The starting design is a 71-residue minibinder of three helices, modelled against an Immunity protein 35 domain-containing protein. It lays helices 1 and 3 against the target, while helix 2 stays out of the interface. All structures and outcomes here come from computational prediction, and none has been confirmed by experiment.

Target sequence: MVSKDEAVVSAAEFLKKVAHPDRAESVVMLPETAIEFTYGWTVCFDFKEHIETGDFTQAPFSAVIVVPHDRSAAHFAPTFPPTEEYMALQASGNWPPRKAPPRSPCPSIPPESTRCT

Starting binder sequence: SLSQREFPELDEELERVFEEFKRWARGRRSRRVRRRIIRKLRMLIRIFKRAGAPMMVRKAEQILEHILAAQ

Co-folded model of the target and the binder:
Amino acid sequence: MVSKDEAVVSAAEFLKKVAHPDRAESVVMLPETAIEFTYGWTVCFDFKEHIETGDFTQAPFSAVIVVPHDRSAAHFAPTFPPTEEYMALQASGNWPPRKAPPRSPCPSIPPESTRCT
Amino acid sequence: SLSQREFPELDEELERVFEEFKRWARGRRSRRVRRRIIRKLRMLIRIFKRAGAPMMVRKAEQILEHILAAQ
């Protein structure tokens, strides 16, 4: 089991060493945002420059860090599904979701780039 | 080949569009590049709405709001 304080430290290490090494000194953890789930913790951060100026170009793309109770790697929560649902899927061993059988017609989603590039 | 990794790929694509927006905002702010980013965001919003992913819609709309307000 990971404590709240351990989760904040682990998230900070992930951000400073893996996700944003070039902006490590700008990382501000927000421990008041920490939420415990069965799977682990979520905790938010922001960049100092975004906090101080409100400049959206300084904002992080993803601000929610997951710290699993099993001590597997900290990582960003995906944008979808909602974080609570993601944490439940992980706790039940159902992440990633299995694909449904193919349906006809195939859904069309135009890729921005080809999937192979 | 046909891939079924739609949401992780779409999340990465939205992040790439955010990076394009940041480069545009810090650089020359070309109107051609601005229009391209806006078109990408509008297309992604349609895709996310069809997929039933409102959190992705909200994030894409936030970026769109900022680039529409910028010159």
């Amino acid at each position: 089991m990971v404590s709240k304080d351990e989760a904040v430290v682990s998230a900070a290490e992930f951000l400073k060493k893996v996700a944003h090494p070039d902006r490590a000194e700008s990382v501000v953890m927000l421990p008041e945002t920490a939420i415990e789930f069965t799977y682990g913790w979520t905790v938010c951060f922001d960049f100092k420059e975004h906090i101080e100026t409100g400049d959206f170009t300084q904002a992080p793309f993803s601000a929610v860090i997951v710290v699993p109770h099993d001590r597997s790697a900290a990582h960003f929560a995906p944008t979808f599904p909602p974080t609570e649902e993601y944490m439940a899927l992980q706790a039940s061993g159902n992440w990633p979701p299995r694909k449904a059988p193919p349906r006809s017609p195939c859904p069309s989603i135009p890729p921005e780039s080809t999937r192979c590039t | 080949s046909l891939s079924q990794r739609e949401f992780p790929e779409l999340d990465e694509e939205l992040e790439r569009v955010f990076e394009e927006f940041k480069r545009w905002a810090r650089g020359r702010r070309s109107r051609r590049v601005r229009r391209r980013i806006i078109r990408k965001l509008r297309m992604l919003i349609r895709i996310f709405k069809r997929a039933g992913a409102p959190m992705m819609v909200r994030k894409a709309e936030q970026i769109l709001e900022h680039i529409l307000a910028a010159q």

The interface is organized around three target phenylalanines. Target F56 is surrounded by binder F18, F21, Q62, I63 and H66, and the neighbouring target T57 meets binder F21 and K22. Target F61 lies against binder L14, E15, F18 and K59. Target F80 touches binder F7, A53, P54 and M56. Among these mostly nonpolar contacts, binder D11 and K59 both hydrogen-bond to target T79.

Each step makes one or more substitutions in the best binder so far, called the parent sequence, and is judged against it.

## Step 1: I47H

Binder I47, on helix 2, has no lasting contact with the target. With histidine there, predicted binding is about the same, and the parent sequence stays. H47 does not engage the target either, which probably explains the indifference.

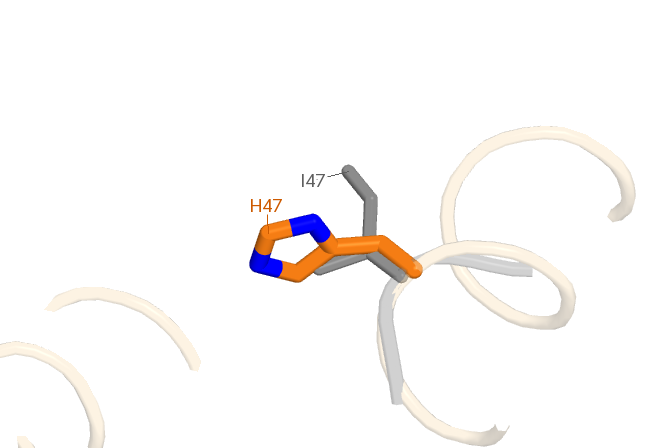
Binder I47H, with the old binder overlaid on the new pose; close-ups show the old side chain in gray, the new in orange and target residues in blue, though none is near enough here. Dashes in these pictures mark polar contacts in a single prediction; some don't hold up in repeat predictions, and the text doesn't count them.

## Step 2: F7Y, E13H and K40Y

Binder F7 in helix 1 rests on target F80, while binder E13 and K40 lie off the interface. The variant is expected to bind about as well as the parent sequence and is not kept. In a shifted pose, Y7 retains target F80 and also reaches target W95, P97, A100 and P101; the other two new residues remain unengaged. A wider footprint need not mean better predicted binding.

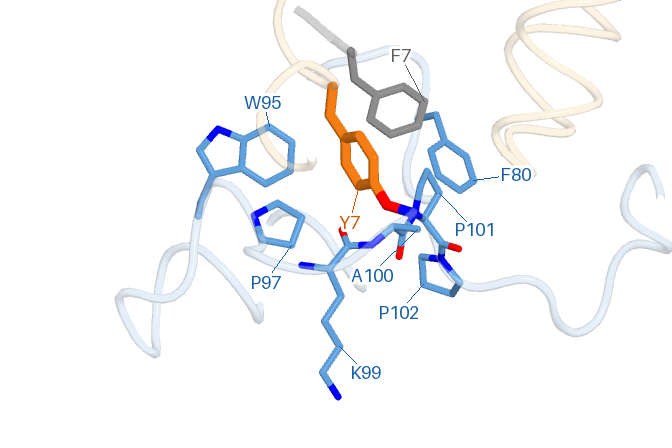
Binder F7Y among target F80, W95, P97, A100 and P101, with the old binder overlaid on the new pose.

## Step 3: E13Q, R34K and H66F

Of these binder residues, only H66 in helix 3 touches the target, at F56. The result is expected to be a weaker binder, so it is dropped. The pose moves, but F66 still meets target F56, and Q13 and K34 make no lasting contact. The contacts do not explain the loss, and no single substitution can be blamed.

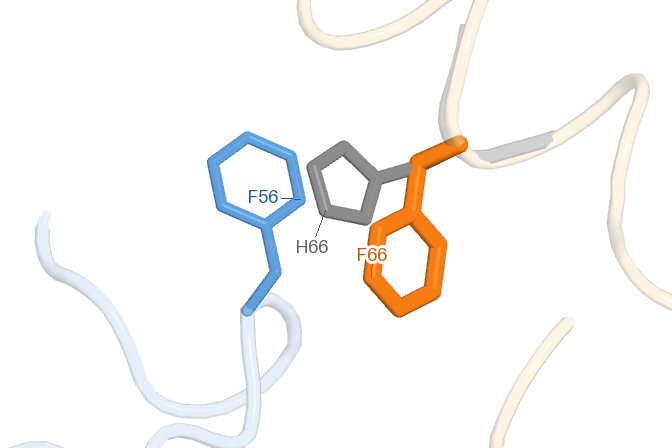
Binder H66F beside target F56, with the old binder overlaid on the new pose.

## Step 4: I47Q

Binder I47, outside the interface on helix 2, now becomes glutamine. Expected binding is essentially unchanged, and the parent sequence stands. Although the pose shifts, Q47 finds no stable partner on the target. With two polar replacements tolerated, this isoleucine appears to matter little to the interface.

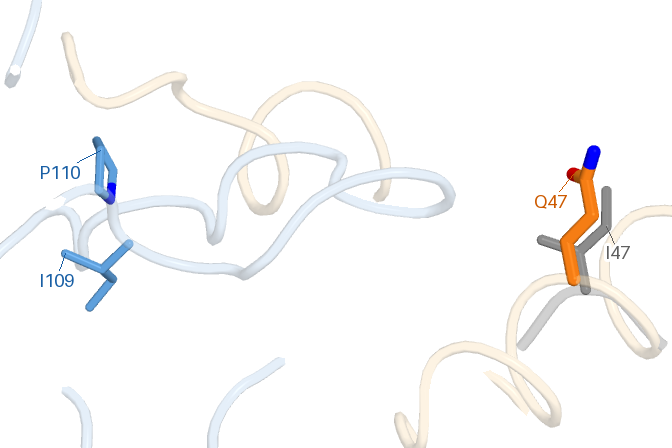
Binder I47Q, with target I109 and P110 nearby.

## Step 5: H66N

The ring of binder H66, which lies against target F56, gives way to a small amide. This variant is expected to be neither a stronger nor a weaker binder and is not carried forward. N66 still touches target F56 in an adjusted pose, suggesting that the position does not require a ring.

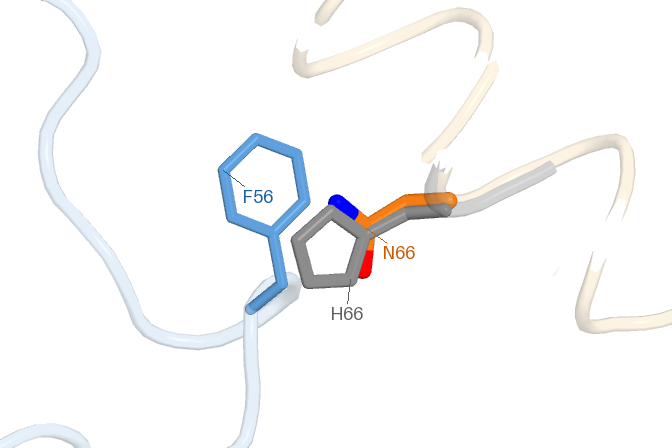
Binder H66N next to target F56.

## Step 6: E13R, A53L and H66M

Binder A53, in the loop before helix 3, touches target F80. Binder H66 touches target F56, and binder E13 has no target partner. Together the substitutions are expected to give a much weaker binder, and they are discarded.

L53 and M66 keep those partners, but the pose changes. Despite some new contacts elsewhere, binder F18 loses target F56, binder F21 loses target T57, and binder M56 loses target F80. The bulkier leucine may lever the binder out of place, though it is not tested alone.

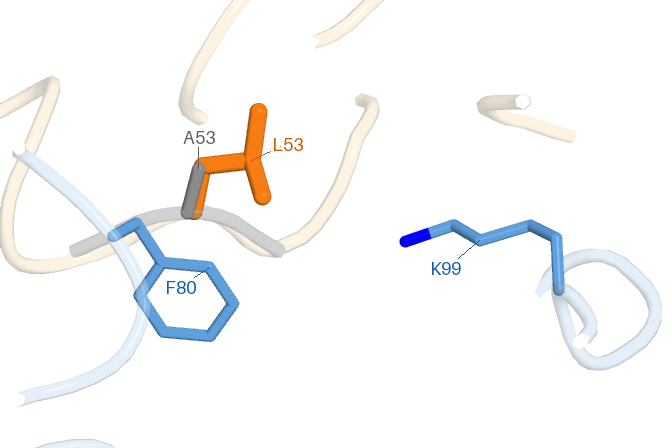
Binder A53L near target F80 and K99, with the old binder overlaid on the new pose.

## Step 7: D11E

Binder D11 in helix 1 hydrogen-bonds to both the backbone and the side chain of target T79. With glutamate, the design is expected to be a stronger binder, and it becomes the parent sequence.

E11 preserves those bonds and also lies against target F61 and T79. The pose adjusts, bringing binder Q4 to target P97. Glutamate offers the same carboxylate on a chain one methylene longer, which plausibly adds nonpolar contact without sacrificing the polar anchor.

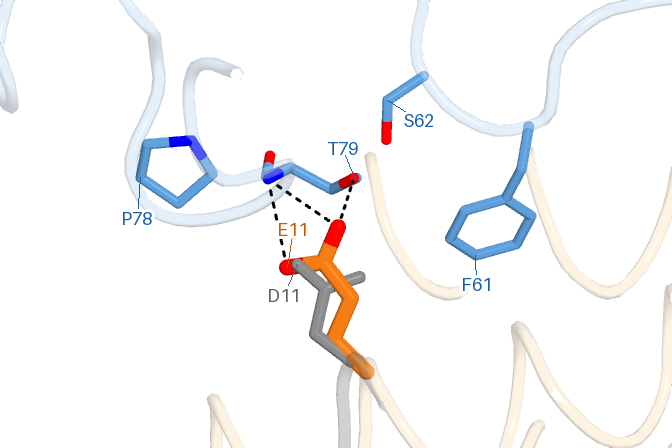
Binder D11E with target F61, S62, P78 and T79.

## Step 8: Q4V, F21R and M56Q

Binder Q4 touches target P97, binder F21 spans target F56 and T57, and binder M56 covers target T79 and F80. A far weaker binder is expected from this combination, which is set aside. The variant cannot be placed reliably on the target, so its contacts are unknown. Putting polar groups in place of hydrophobic ones beside two target phenylalanines is a likely cause, but the individual effects cannot be separated.

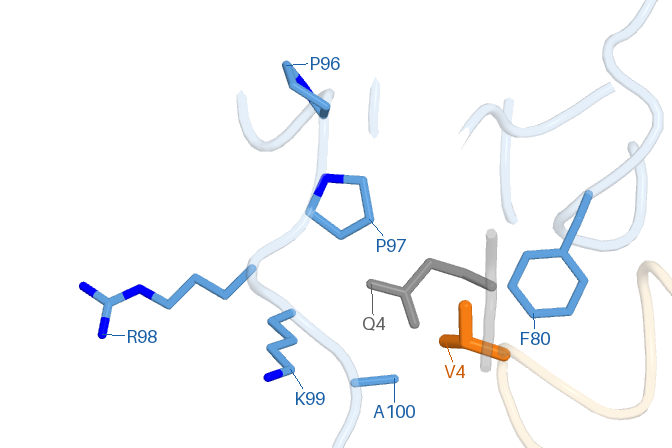
Binder Q4V with target F80 and the target stretch from P96 to A100.

## Step 9: L14W

Binder L14, midway along helix 1, sits against target F61. Tryptophan here is expected to make a much weaker binder, so leucine stays. This one substitution is enough to leave the complex without a trustworthy arrangement. The large indole probably cannot fit the space that leucine fills beside the target ring.

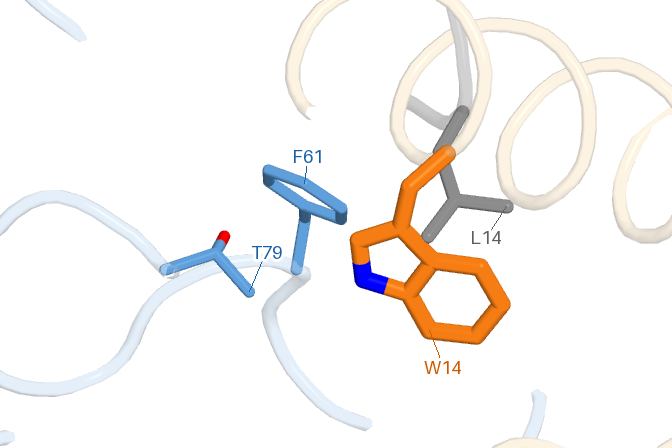
Binder L14W beside target F61 and T79.

## Step 10: E11V, E15M and K59H

All three binder residues contact target F61. Binder E11 and K59 also hydrogen-bond to target T79, and K59 to the backbone of target F61. The variant is expected to be a far weaker binder than the parent sequence and is rejected. No dependable binding mode emerges. Valine's side chain cannot hydrogen-bond and histidine lacks lysine's reach, so loss of the polar anchor is a reasonable guess, although E15M may contribute.

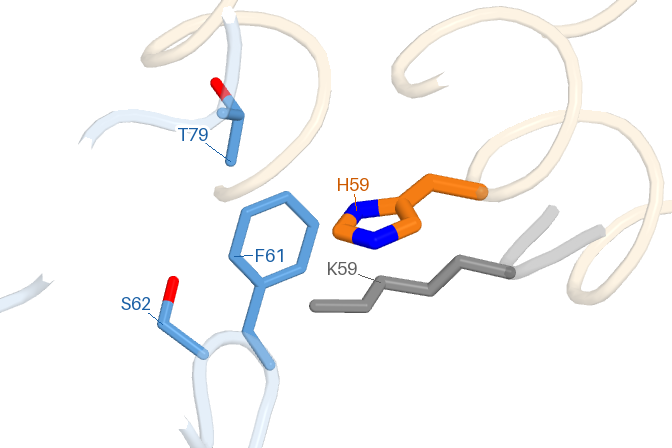
Binder K59H with target F61, S62 and T79.

## Step 11: R5E, F21Y and Q62R

Binder R5 has no regular target partner, binder F21 touches target F56 and T57, and binder Q62 in helix 3 touches target F56. The new design is expected to be a stronger binder, and all three substitutions enter the parent sequence.

Y21 keeps an aromatic ring against the same target residues, and E5 stays off the interface. R62 maintains contact with target F56 while reaching target T117 and hydrogen-bonding to its backbone. Arginine's length may help, but the gain belongs to the three as a group.

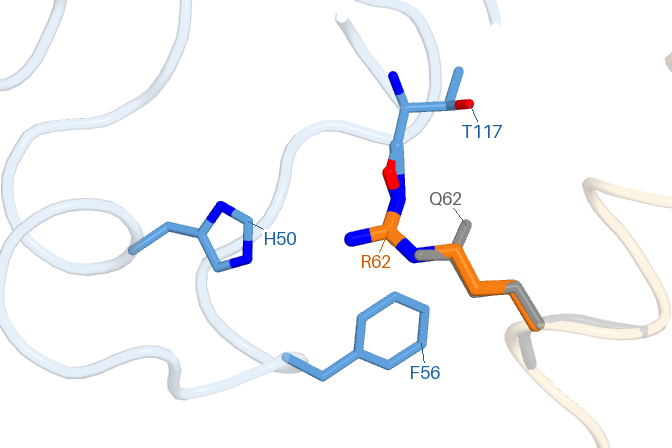
Binder Q62R with target H50, F56 and T117, the old binder overlaid on the new pose.

## Step 12: E6D

Binder E6, early in helix 1, makes no persistent target contact. Shortening it to aspartate leaves predicted binding about level, and glutamate is retained. Binder Q4 picks up a contact with target F80, but D6 has the same charge as before and still no partner, which fits the lack of effect.

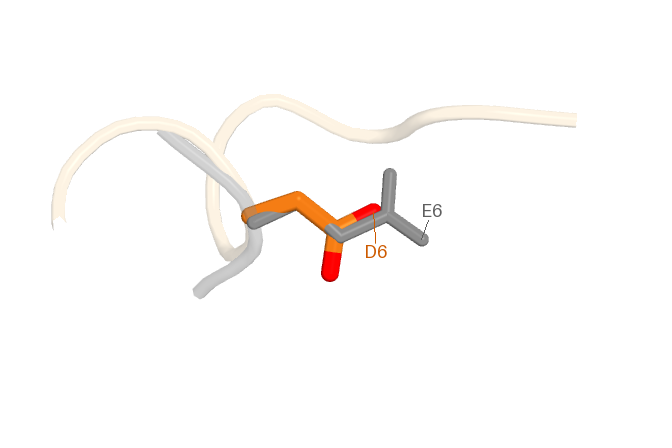
Binder E6D, with no target residue close enough to draw.

## Step 13: G52W, K59H and H66W

Binder G52, in the loop, only grazes target F80 and R103. Binder K59 hydrogen-bonds to target F61 and T79, and binder H66 leans on target F56. The expectation is a much weaker binder, and the parent sequence is unchanged. The variant's position on the target is uncertain. Both variants containing K59H fare badly, which casts suspicion on it, but two bulky tryptophans could also be responsible here.

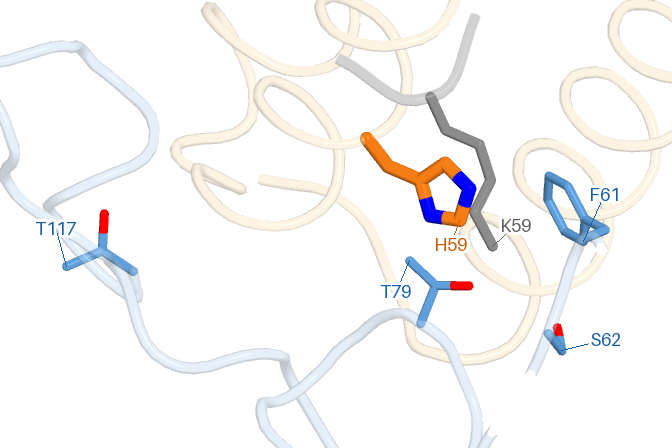
Binder K59H with target F61, S62, T79 and T117.

## Step 14: K22H

Binder K22 in helix 1 lies against target T57. With histidine in its place, the design is expected to be a far weaker binder, so lysine remains. Yet H22 still touches target T57 and adds a hydrogen bond to its backbone, while binder F18 gains target P60 and binder K59 bonds to target S62. These contacts do not account for the large loss, a warning against judging a design by its hydrogen bonds alone.

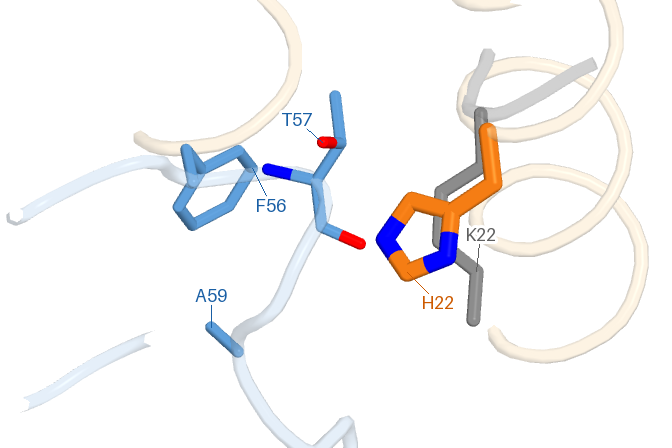
Binder K22H near target F56, T57 and A59.

## Step 15: E11D, P54E and R62L

Binder E11 engages target F61 and T79, and binder R62 engages target F56 and T117. Binder P54 has no stable contact in the current parent sequence. This set is expected to yield a weaker binder and is not adopted.

D11 keeps the hydrogen bonds to target T79 but loses glutamate's nonpolar contacts. L62 holds target F56 without reaching target T117, and E54 just brushes target F80. The loss agrees with the advantage of glutamate in step 7, though the other substitutions may share in it.

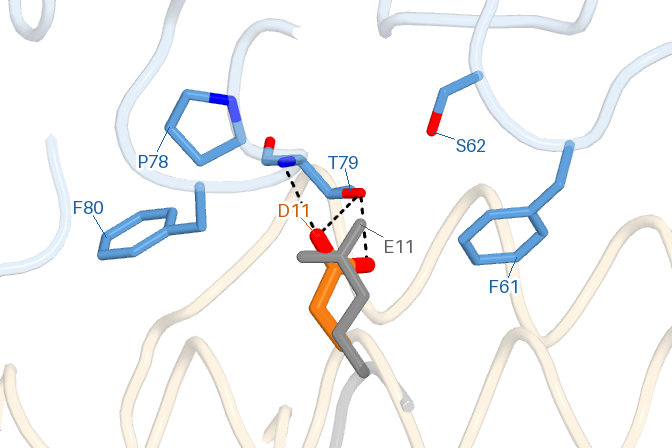
Binder E11D with target F61, S62, P78, T79 and F80.

## Step 16: P8D

Binder P8 sits within helix 1, without a consistent target contact. The aspartate variant is expected to be a stronger binder and takes over as the parent sequence.

D8 does not engage the target itself, but binder Q4 now hydrogen-bonds to the backbone of target F80, and binder K59 to target S62. Proline lacks the backbone NH used in helical hydrogen bonding, so replacing it may let helix 1 settle more favorably against the target.

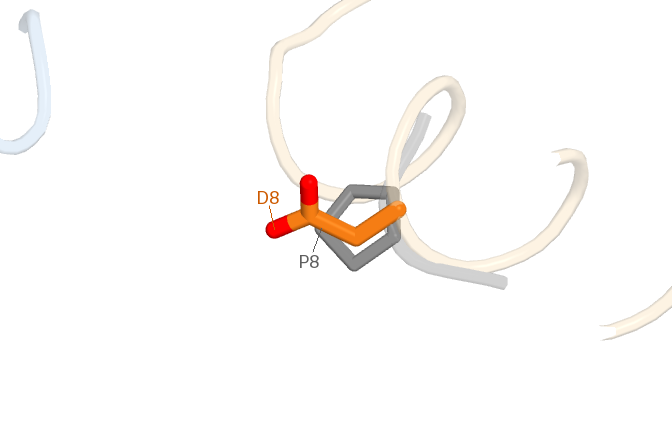
Binder P8D, with no target residue near enough to be shown.

## Step 17: P54K

Binder P54, at the start of helix 3, now rests against target P105. Lysine makes little difference to expected binding, and proline is kept. K54 has no lasting target contact, and the bond from binder K59 to target S62 disappears. Neither lost interaction therefore seems essential.

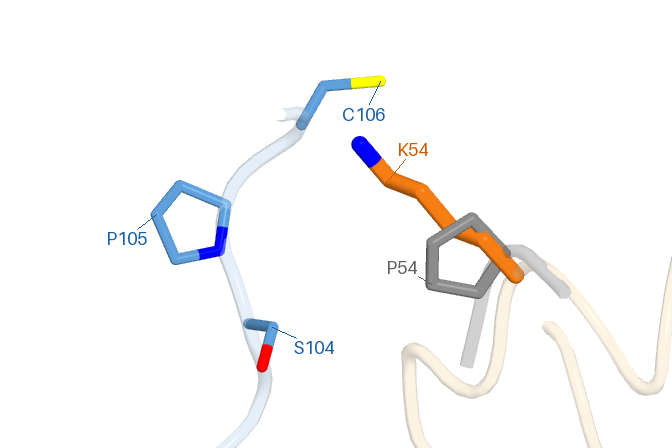
Binder P54K near target S104, P105 and C106.

## Step 18: L14Y, R26V and A53L

Binder L14 touches target F61, binder R26 in helix 1 hydrogen-bonds to the backbone of target T57, and binder A53 touches target F80. The variant is expected to be a much weaker binder and goes no further. It has no reliable placement on the target. Crowding is plausible, since a large aromatic at binder position 14 echoes step 9 and A53L echoes step 6, but valine also cannot make arginine's hydrogen bond.

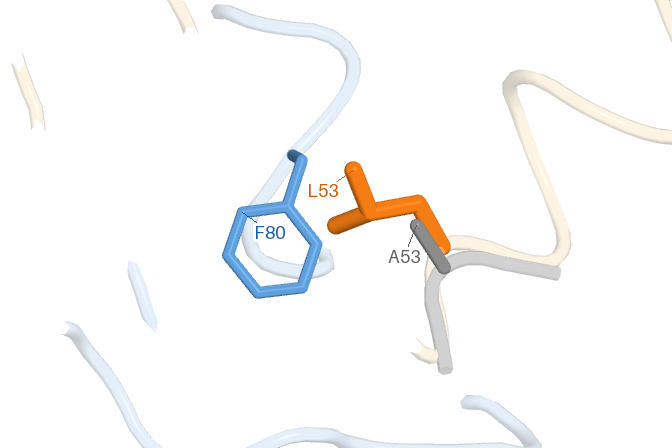
Binder A53L beside target F80, with the variant overlaid on the earlier design's pose.

## Step 19: M56Y

Binder M56 in helix 3 lies across target T79 and F80. A weaker binder is expected with tyrosine, so methionine stays. Y56 touches the same residues, but binder E11 and Q4 lose their hydrogen bonds to the backbones of target T79 and F80, respectively, and Q4 slips from target P97 to P96. The rigid ring may disturb its surroundings where flexible methionine adapts to them.

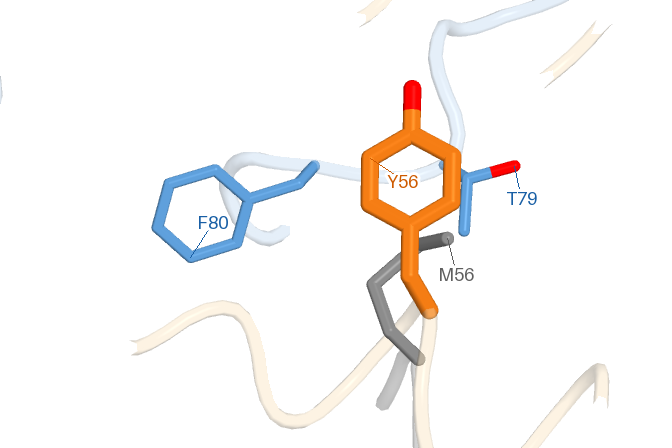
Binder M56Y against target T79 and F80.

## The final design and what the target wants

The best design is the parent sequence from step 16, carrying R5E, P8D, D11E, F21Y and Q62R. It is expected to be a far stronger binder than the starting design, and its interface is predicted with confidence.

Final binder sequence: SLSQEEFDELEEELERVFEEYKRWARGRRSRRVRRRIIRKLRMLIRIFKRAGAPMMVRKAERILEHILAAQ

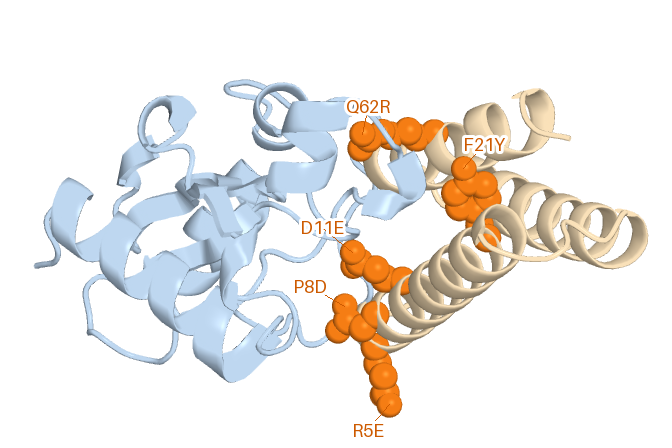
The whole final complex, with the target in pale blue, the binder in pale orange and side chains that differ from the start as orange spheres.

The predictions favor a binder that covers the three target phenylalanines with closely fitting side chains. Target F56 takes the aromatic binder residues F18 and Y21, supported by binder R62, I63 and H66, the last of which can also be asparagine. Target F61 suits a medium-sized hydrophobic residue, binder L14, alongside binder E15 and F18. Target F80 is met by the binder's aromatic F7, small A53 and flexible M56.

They also favor long polar side chains around target T79. Glutamate does better than aspartate at binder position 11, and binder K59 links target T79 with the backbone of target F61. Beside target T57, lysine is strongly preferred to histidine at binder position 22. Off the interface, aspartate is preferred to proline at binder position 8. Binder E5, Y21 and R62 are supported only as a set, and the contact from R62 to target T117 does not persist in the final model.

The predictions argue against large aromatics at binder positions 14 and 56. Less certainly, because those substitutions come in groups, they argue against enlarging binder A53, replacing binder K59 with histidine, or putting strongly polar side chains at binder positions 21 and 56. Added bulk and extra contacts are no guarantee of stronger predicted binding; what they favor is a snug fit that keeps the hydrogen bonds to target T79 intact.